User: The target is the antitoxin HicB from Alcaligenaceae: MKYPFVLTPDAPGFTVTFPDLPEAITYGETKEEAIDLAYDCLVTALDFYFDDMRAVPEPSKVKDEQYAVTLPASVTVKVKLLNEMTKQRIKQADLARLMNLSPTQVNRMVNLHRATKVDTLDRAFKALGKTLEFEVI
The starting minibinder is: FKEELERLVKAYGPGAEPIFLIIFRLYDYLLKKASPKLREKIAKEFREALEEVVEKAERGEITPGELSKKLFSLLREKREEVDEELDN

The two are predicted to dock like this:
């Protein structure tokens, strides 16, 4: 998943905003610093969506000249899991029951700052009637 | 943090308000998840850091970027502590 972001001059530095995520805002004293902060800014905003169990907006198309953040595969899969759970109105307790996992194990799955095994994520999507597919390009 | 937000808006102008509202929202999130003991530690450390940076802002000694970077870094550090606690 690839989210475009905008640098706006805001003397003496730059404000970072993400058109798709109003919660993703930060500031860098230089253009380079602002670009370096964009990933952490995006992840901080995503944490609010996970905490609230709200669907993360789909990214706008990134044009050739736009700045963008590409989410790591591990983050991308968890965002897709959150969005599928939200789409189906499946709460964490429901998923725990469907997978025969503790509430703590499911809570880790929907936390961007905790590692989850790929096999566990695969089981989560299967429990939701979905199939994970990966492509290396 | 109504008073601190008013002081920061006075120092930097109303255009800076959204960044500070996000910082305060992250703080509230962490307090909700933390144990009572960890919550007290987070509140103390954040309040001390916030007062320091607000005073510097009023003296023109810190930029909005420097201030926000300091506060976000502190809260990320505390997020790691909260997450580790929840795992135990």
């Amino acid at each position: 998943m690839k989210y475009p972001f905008v640098l706006t001059p805001d003397a003496p530095g730059f404000t970072v905003t993400f058109p798709d995520l109003p919660e993703a805002i930060t500031y860098g004293e230089t253009k380079e610093e602002a670009i370096d902060l964009a990933y952490d800014c995006l992840v901080t905003a995503l944490d609010f969506y996970f905490d609230d169990m709200r669907a993360v907006p789909e990214p706008s198309k990134v044009k050739d000249e736009q700045y963008a953040v590409t989410l790591p595969a591990s983050v991308t899969v968890k965002v897709k899991l959150l969005n599928e759970m939200t789409k189906q109105r499946i709460k964490q307790a429901d998923l725990a029951r469907l997978m025969n996992l503790s509430p703590t194990q499911v809570n880790r799955m929907v936390n961007l700052h905790r590692a989850t095994k790929v096999d566990t994520l695969d089981r989560a999507f299967k429990a939701l009637g979905k199939t994970l597919e990966f492509e290396v390009i | 943090f109504k008073e601190e937000l008013e002081r920061l808006v006075k120092a930097y102008g109303p255009g800076a308000e959204p960044i500070f509202l996000i910082i305060f929202r992250l703080y509230d999130y962490l307090l909700k998840k933390a144990s009572p003991k960890l919550r007290e530690k987070i509140a103390k450390e954040f309040r001390e850091a916030l007062e320091e940076v607000v005073e510097k802002a009023e003296r023109g000694e810190i930029t909005p970027g420097e201030l926000s970077k300091k506060l976000f870094s502190l809260l990320r550090e505390k997020r790691e502590e909260v997450d580790e606690e929840l795992d135990n």
How does it sit?

Expert: Every structure and binding effect here is computed, not measured. On the binder's second helix, I19 touches target I25; I22, R25 and L26 gather around target F48; and Y29 meets target D51. On its fourth helix, K69, R79 and D87 form salt bridges with target E33, D47 and the R108/R114 pair, respectively.

User: The first trial changes D to M at position 83 and L to D at position 86. D83 touches target R114, with a backbone hydrogen bond; L86 has no steady contact. Which way does this push binding?

Expert: Upward, by prediction, making this the incumbent, the best design so far. M83 keeps the hydrogen bond and rests against target H113, while D86 pairs with target R114. Either replacement could be responsible.

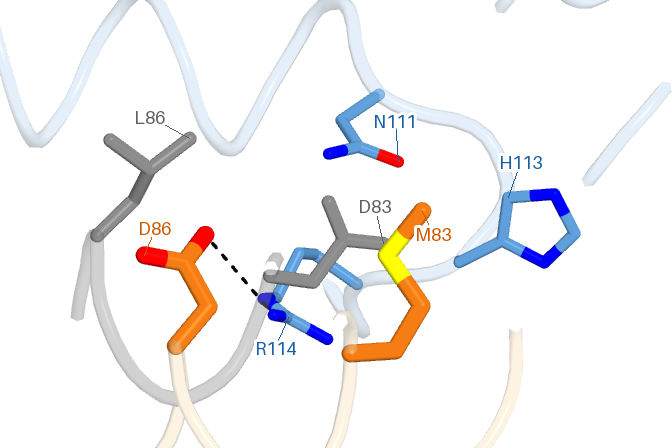
D to M at position 83 and L to D at position 86 (old gray, new orange), beside target N111, H113 and R114 (blue). These views use one predicted model apiece and draw its polar contacts as dashes; the text follows the consensus of the predictions, so the two can differ.

User: Would you keep R to Q at position 25 with S to Y at position 68? R25 touches target F48 and bridges to E23 and D52; S68 grazes target Y27.

Expert: Drop it; predicted binding suffers greatly. No reliable pose emerges, so lost charge and added bulk are only possible causes.

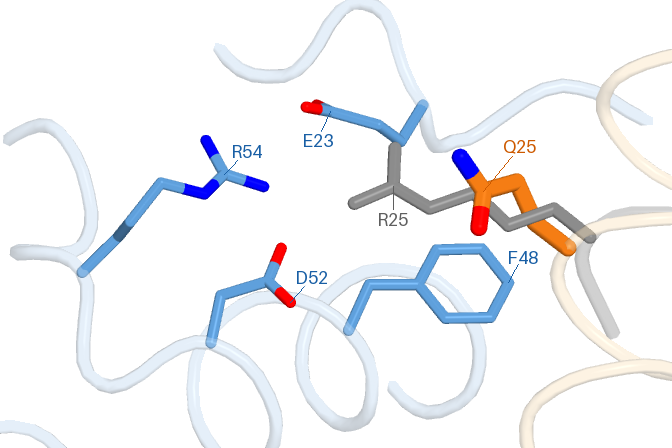
R to Q at position 25, overlaid on the earlier pose, with target E23, F48, D52 and R54.

User: What's I to F at position 22 likely to do? I22 touches target E23 and I25.

Expert: Likely enhance binding; this becomes the incumbent. F22 keeps those contacts and adds target A24, C41, T44, A45 and F48. The larger ring probably fills a mostly nonpolar hollow.

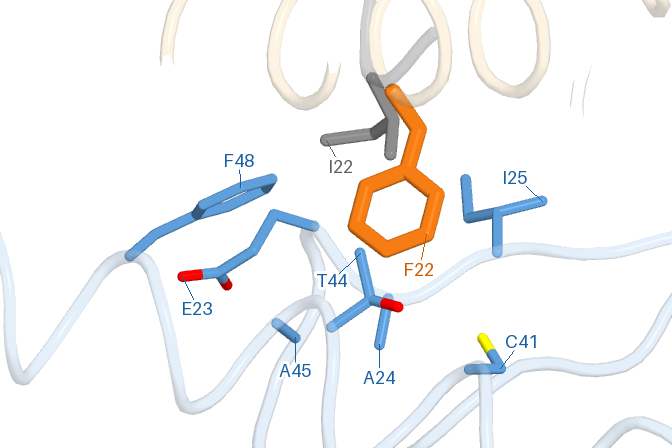
I to F at position 22, among target E23, A24, I25, C41, T44, A45 and F48.

User: Assess whether R to I at position 25 with L to M at position 26 damages binding. Both old residues touch target F48; R25 now bridges to target D51 and D52, and L26 meets target T44.

Expert: It does; predicted binding suffers badly. Without a trustworthy pose, contacts cannot explain why.

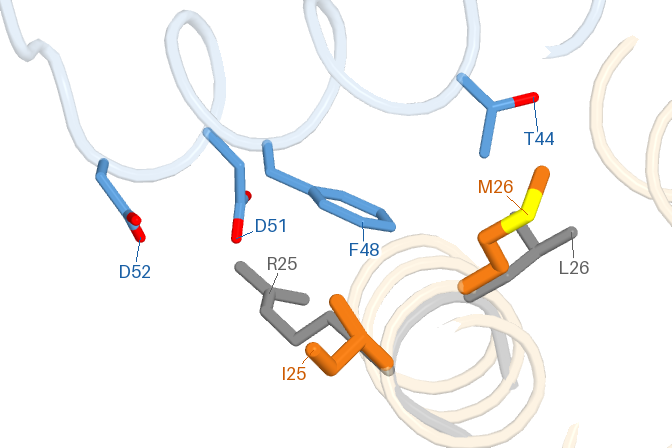
R to I at position 25 and L to M at position 26, overlaid on the earlier pose, with target T44, F48, D51 and D52.

User: Classify the effect of Y to N at position 29 with T to Y at position 63. Y29 lies against target D47, F48 and D51; T63, in a loop, has no steady partner.

Expert: Predicted binding is sharply decreased. N29 touches target F48 and hydrogen-bonds to D51 but loses D47; Y63 reaches target P12. Losing the broad ring at 29 may hurt, though this trial cannot isolate it.

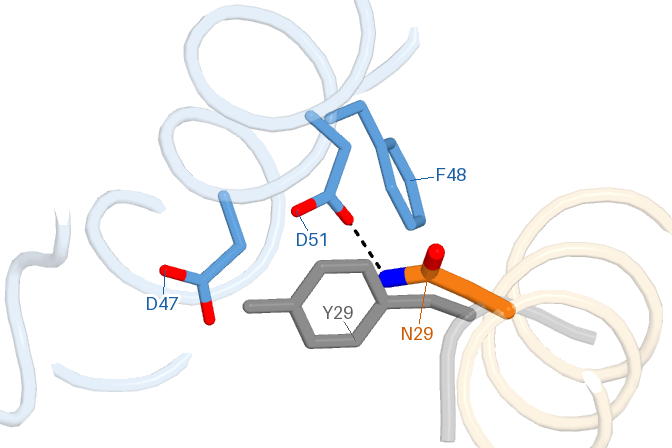
Y to N at position 29, with target D47, F48 and D51.

User: In which direction does replacing that same tyrosine alone, Y to M at position 29, push binding?

Expert: Downward, as modelled. M29 retains the same partners, but binder K32 loses target D51 and binder R79 loses its bridge to target D40. A rigid ring may support the surrounding interface better than a flexible chain.

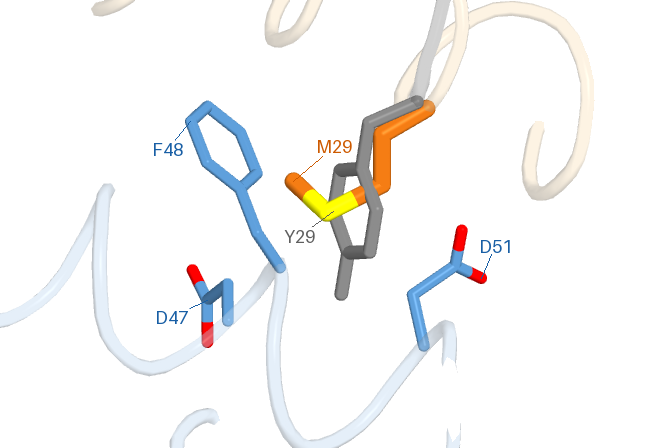
Y to M at position 29, with target D47, F48 and D51.

User: Would you keep R to K at position 25, where arginine holds target F48, D51 and D52?

Expert: Either way; predicted binding hardly shifts, and the incumbent stays. K25 touches target F48 without the salt bridges and sits near the target's positive R54. Perhaps a long, positive side chain near the acidic patch matters more than exact pairing.

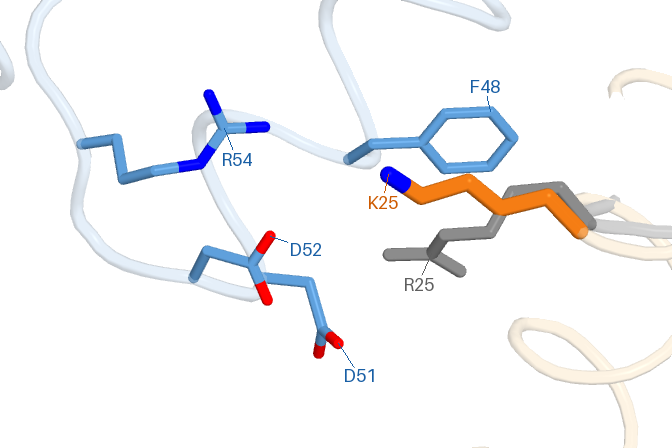
R to K at position 25, with target F48, D51, D52 and R54.

User: What's R to W at position 25 with Y to N at position 29 likely to do? Together the old residues cover target D47, F48, D51 and D52.

Expert: Likely diminish binding severely. The binder cannot be placed reliably; losing both the charge and the tyrosine is a plausible cause.

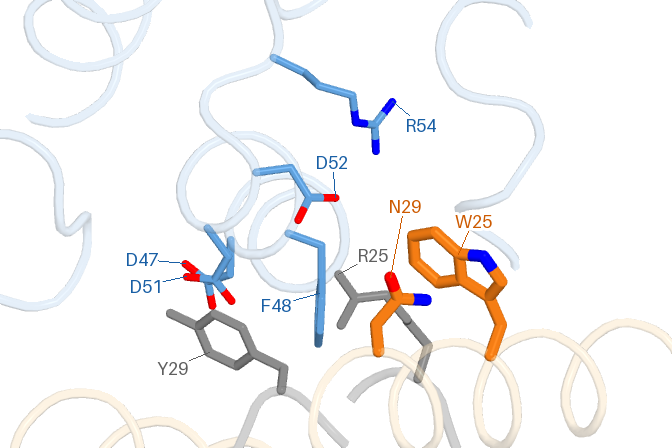
R to W at position 25 and Y to N at position 29, overlaid on the earlier pose, with target D47, F48, D51, D52 and R54.

User: Assess whether P to F at position 64 with D to L at position 86 damages binding. P64 has no steady contact; in the incumbent, D86 only brushes target R108 and R114.

Expert: It doesn't; predicted binding improves, and both replacements carry forward. F64, on the fourth helix, rests against target Y27. The restored L86 makes a backbone hydrogen bond to target R114, and binder D87 regains target R108. Aromatic packing may help, but neither replacement is tested alone.

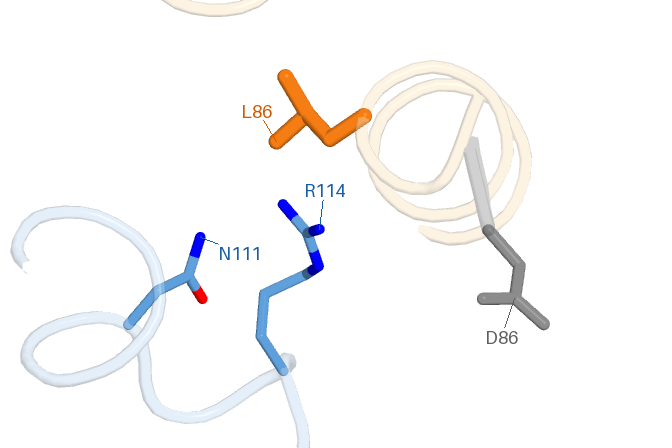
D to L at position 86, the old binder overlaid on the new pose, with target N111 and R114.

User: Classify T to R at position 63 with F to L at position 72. T63 grazes target E29; F72, on the fourth helix, lies against T26 in a target strand.

Expert: Computed binding is greatly decreased. R63 only skims target P12 and E29, L72 scarcely reaches target T26, and binder F22 loses target A24 and I25. Leucine may be too small, though the arginine could contribute.

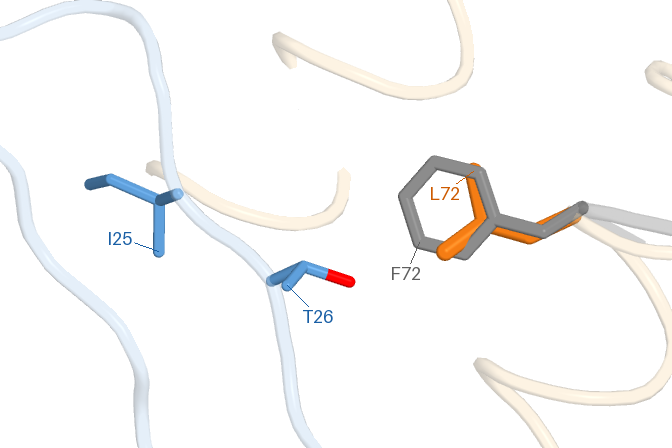
F to L at position 72, with target I25 and T26.

User: Which way does K to S at position 69 with F to Y at position 72 push binding? K69 bridges to target E29 and E33, while F72 meets target T26.

Expert: Steeply downward, by prediction. Y72 touches target L37 and hydrogen-bonds to D40 and T44, but the short, neutral S69 loses the bridges. Lost charge pairing, an awkwardly placed hydroxyl, or both could explain it.

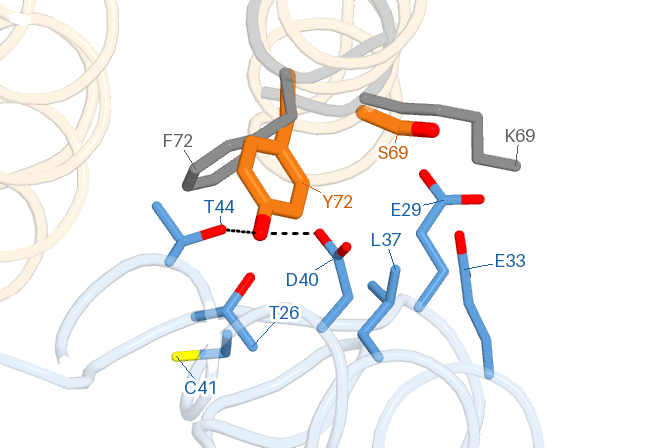
K to S at position 69 and F to Y at position 72, with target T26, E29, E33, L37, D40, C41 and T44.

User: Would you keep R to Q at position 25 with L to E at position 86? R25 holds target F48, D51 and D52; L86 has its backbone bond to target R114.

Expert: Drop it; modelled binding suffers greatly. E86 gains a salt bridge to target R114, but Q25 keeps only target F48, and binder K69 loses its bridge to target E29. Since lysine is tolerated at 25, the missing positive charge is a suspect.

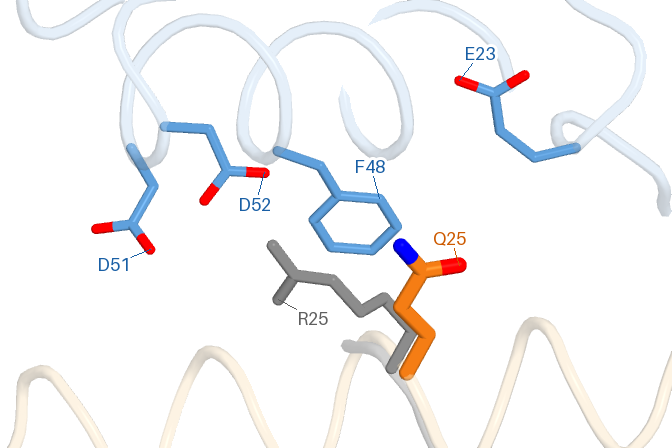
R to Q at position 25, with target E23, F48, D51 and D52.

User: What's Y to K at position 29 with D to W at position 87 likely to do? Y29 covers target D47, F48 and D51; D87 pairs with target R108 and R114.

Expert: Likely diminish binding greatly. The pose changes: K29 touches target F48 and bridges to D52 near the like-charged R54, while W87 meets target Q92, P103, T104 and N107. Removing anchors on both helices may let the binder shift.

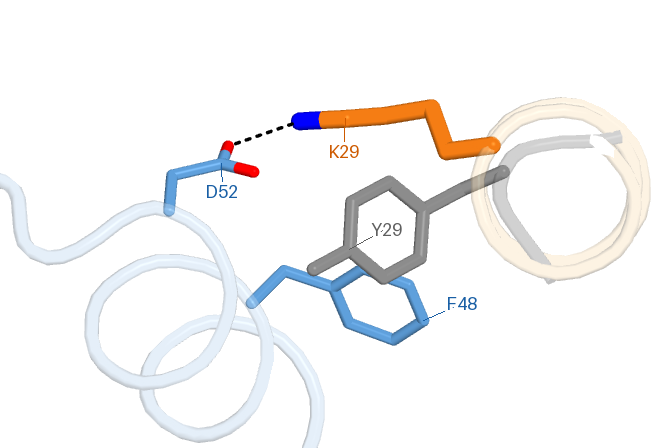
Y to K at position 29, the old binder overlaid on the new pose, with target F48 and D52.

User: Assess whether F to I at position 22 with M to E at position 83 damages binding. F22 spans the hollow from target I25 to F48; M83 touches target H113.

Expert: It does; predicted binding suffers heavily. E83 still touches target H113, but I22 reaches only target E23, I25 and F48. The earlier single replacement at 22 suggests that losing the ring explains at least part.

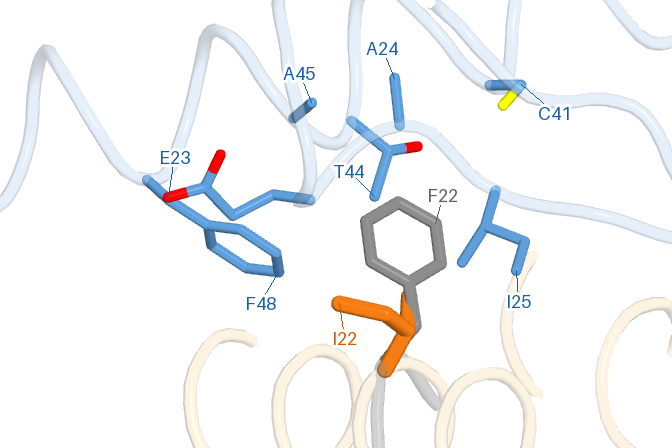
F to I at position 22, among target E23, A24, I25, C41, T44, A45 and F48.

User: Classify R to E at position 25 with F to Y at position 72. R25 engages target F48, D51 and D52; F72 meets target T26.

Expert: Expected binding is strongly decreased. E25 keeps only target F48, and Y72 again hydrogen-bonds to target D40 and T44. The target's aspartates may repel glutamate, though the tyrosine could share the blame.

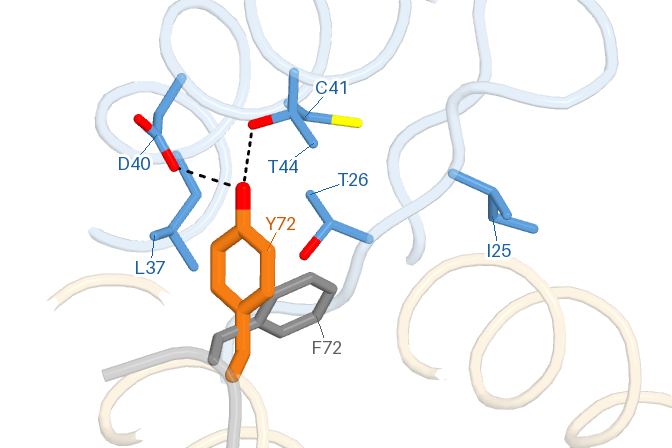
F to Y at position 72, with target I25, T26, L37, D40, C41 and T44.

User: In which direction does F to N at position 22 push binding, replacing the ring between target I25 and F48?

Expert: Far downward, by prediction, with no dependable pose. Small, polar asparagine probably suits this nonpolar hollow poorly.

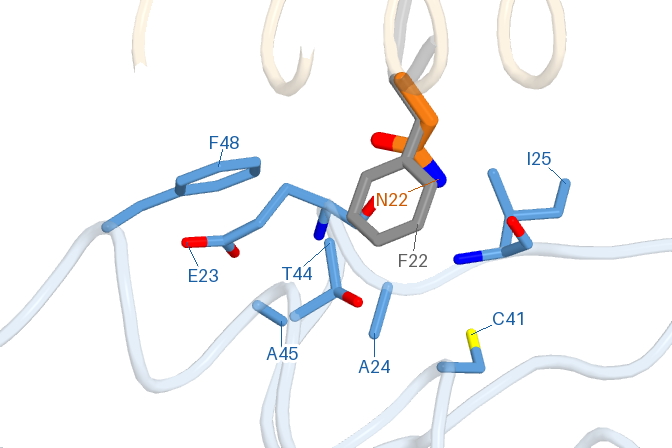
F to N at position 22, overlaid on the earlier pose, with target E23, A24, I25, C41, T44, A45 and F48.

User: Which design ranks highest overall?

Expert: The incumbent carrying I to F at position 22, P to F at position 64 and D to M at position 83: FKEELERLVKAYGPGAEPIFLFIFRLYDYLLKKASPKLREKIAKEFREALEEVVEKAERGEITFGELSKKLFSLLREKREEVMEELDN
Its predicted binding is far better than the starting design's, and its interface is confidently modelled.

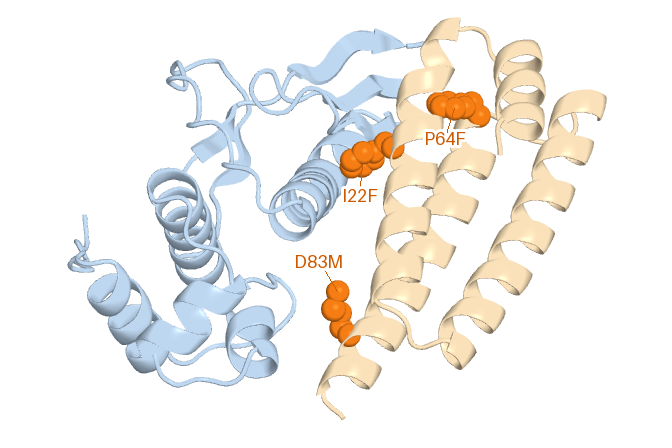
The final complex, target pale blue and binder pale orange, with side chains that differ from the start as orange spheres.

User: What does this target want from a binder?

Expert: The predictions favor phenylalanine at binder position 22, between target I25 and F48; arginine or lysine at 25, near target D51 and D52; and tyrosine at 29, across target D47, F48 and D51.

With less certainty, since the evidence comes from paired replacements, they favor phenylalanines at 64 and 72 against target Y27 and T26, lysine at 69 for target E29 and E33, methionine at 83 beside target H113, and aspartate at 87 for target R108 and R114.

They argue against a smaller or polar side chain at 22 and against losing the ring at 29. More tentatively, they disfavor removing the charges at 25, 69 and 87, or putting leucine or tyrosine at 72.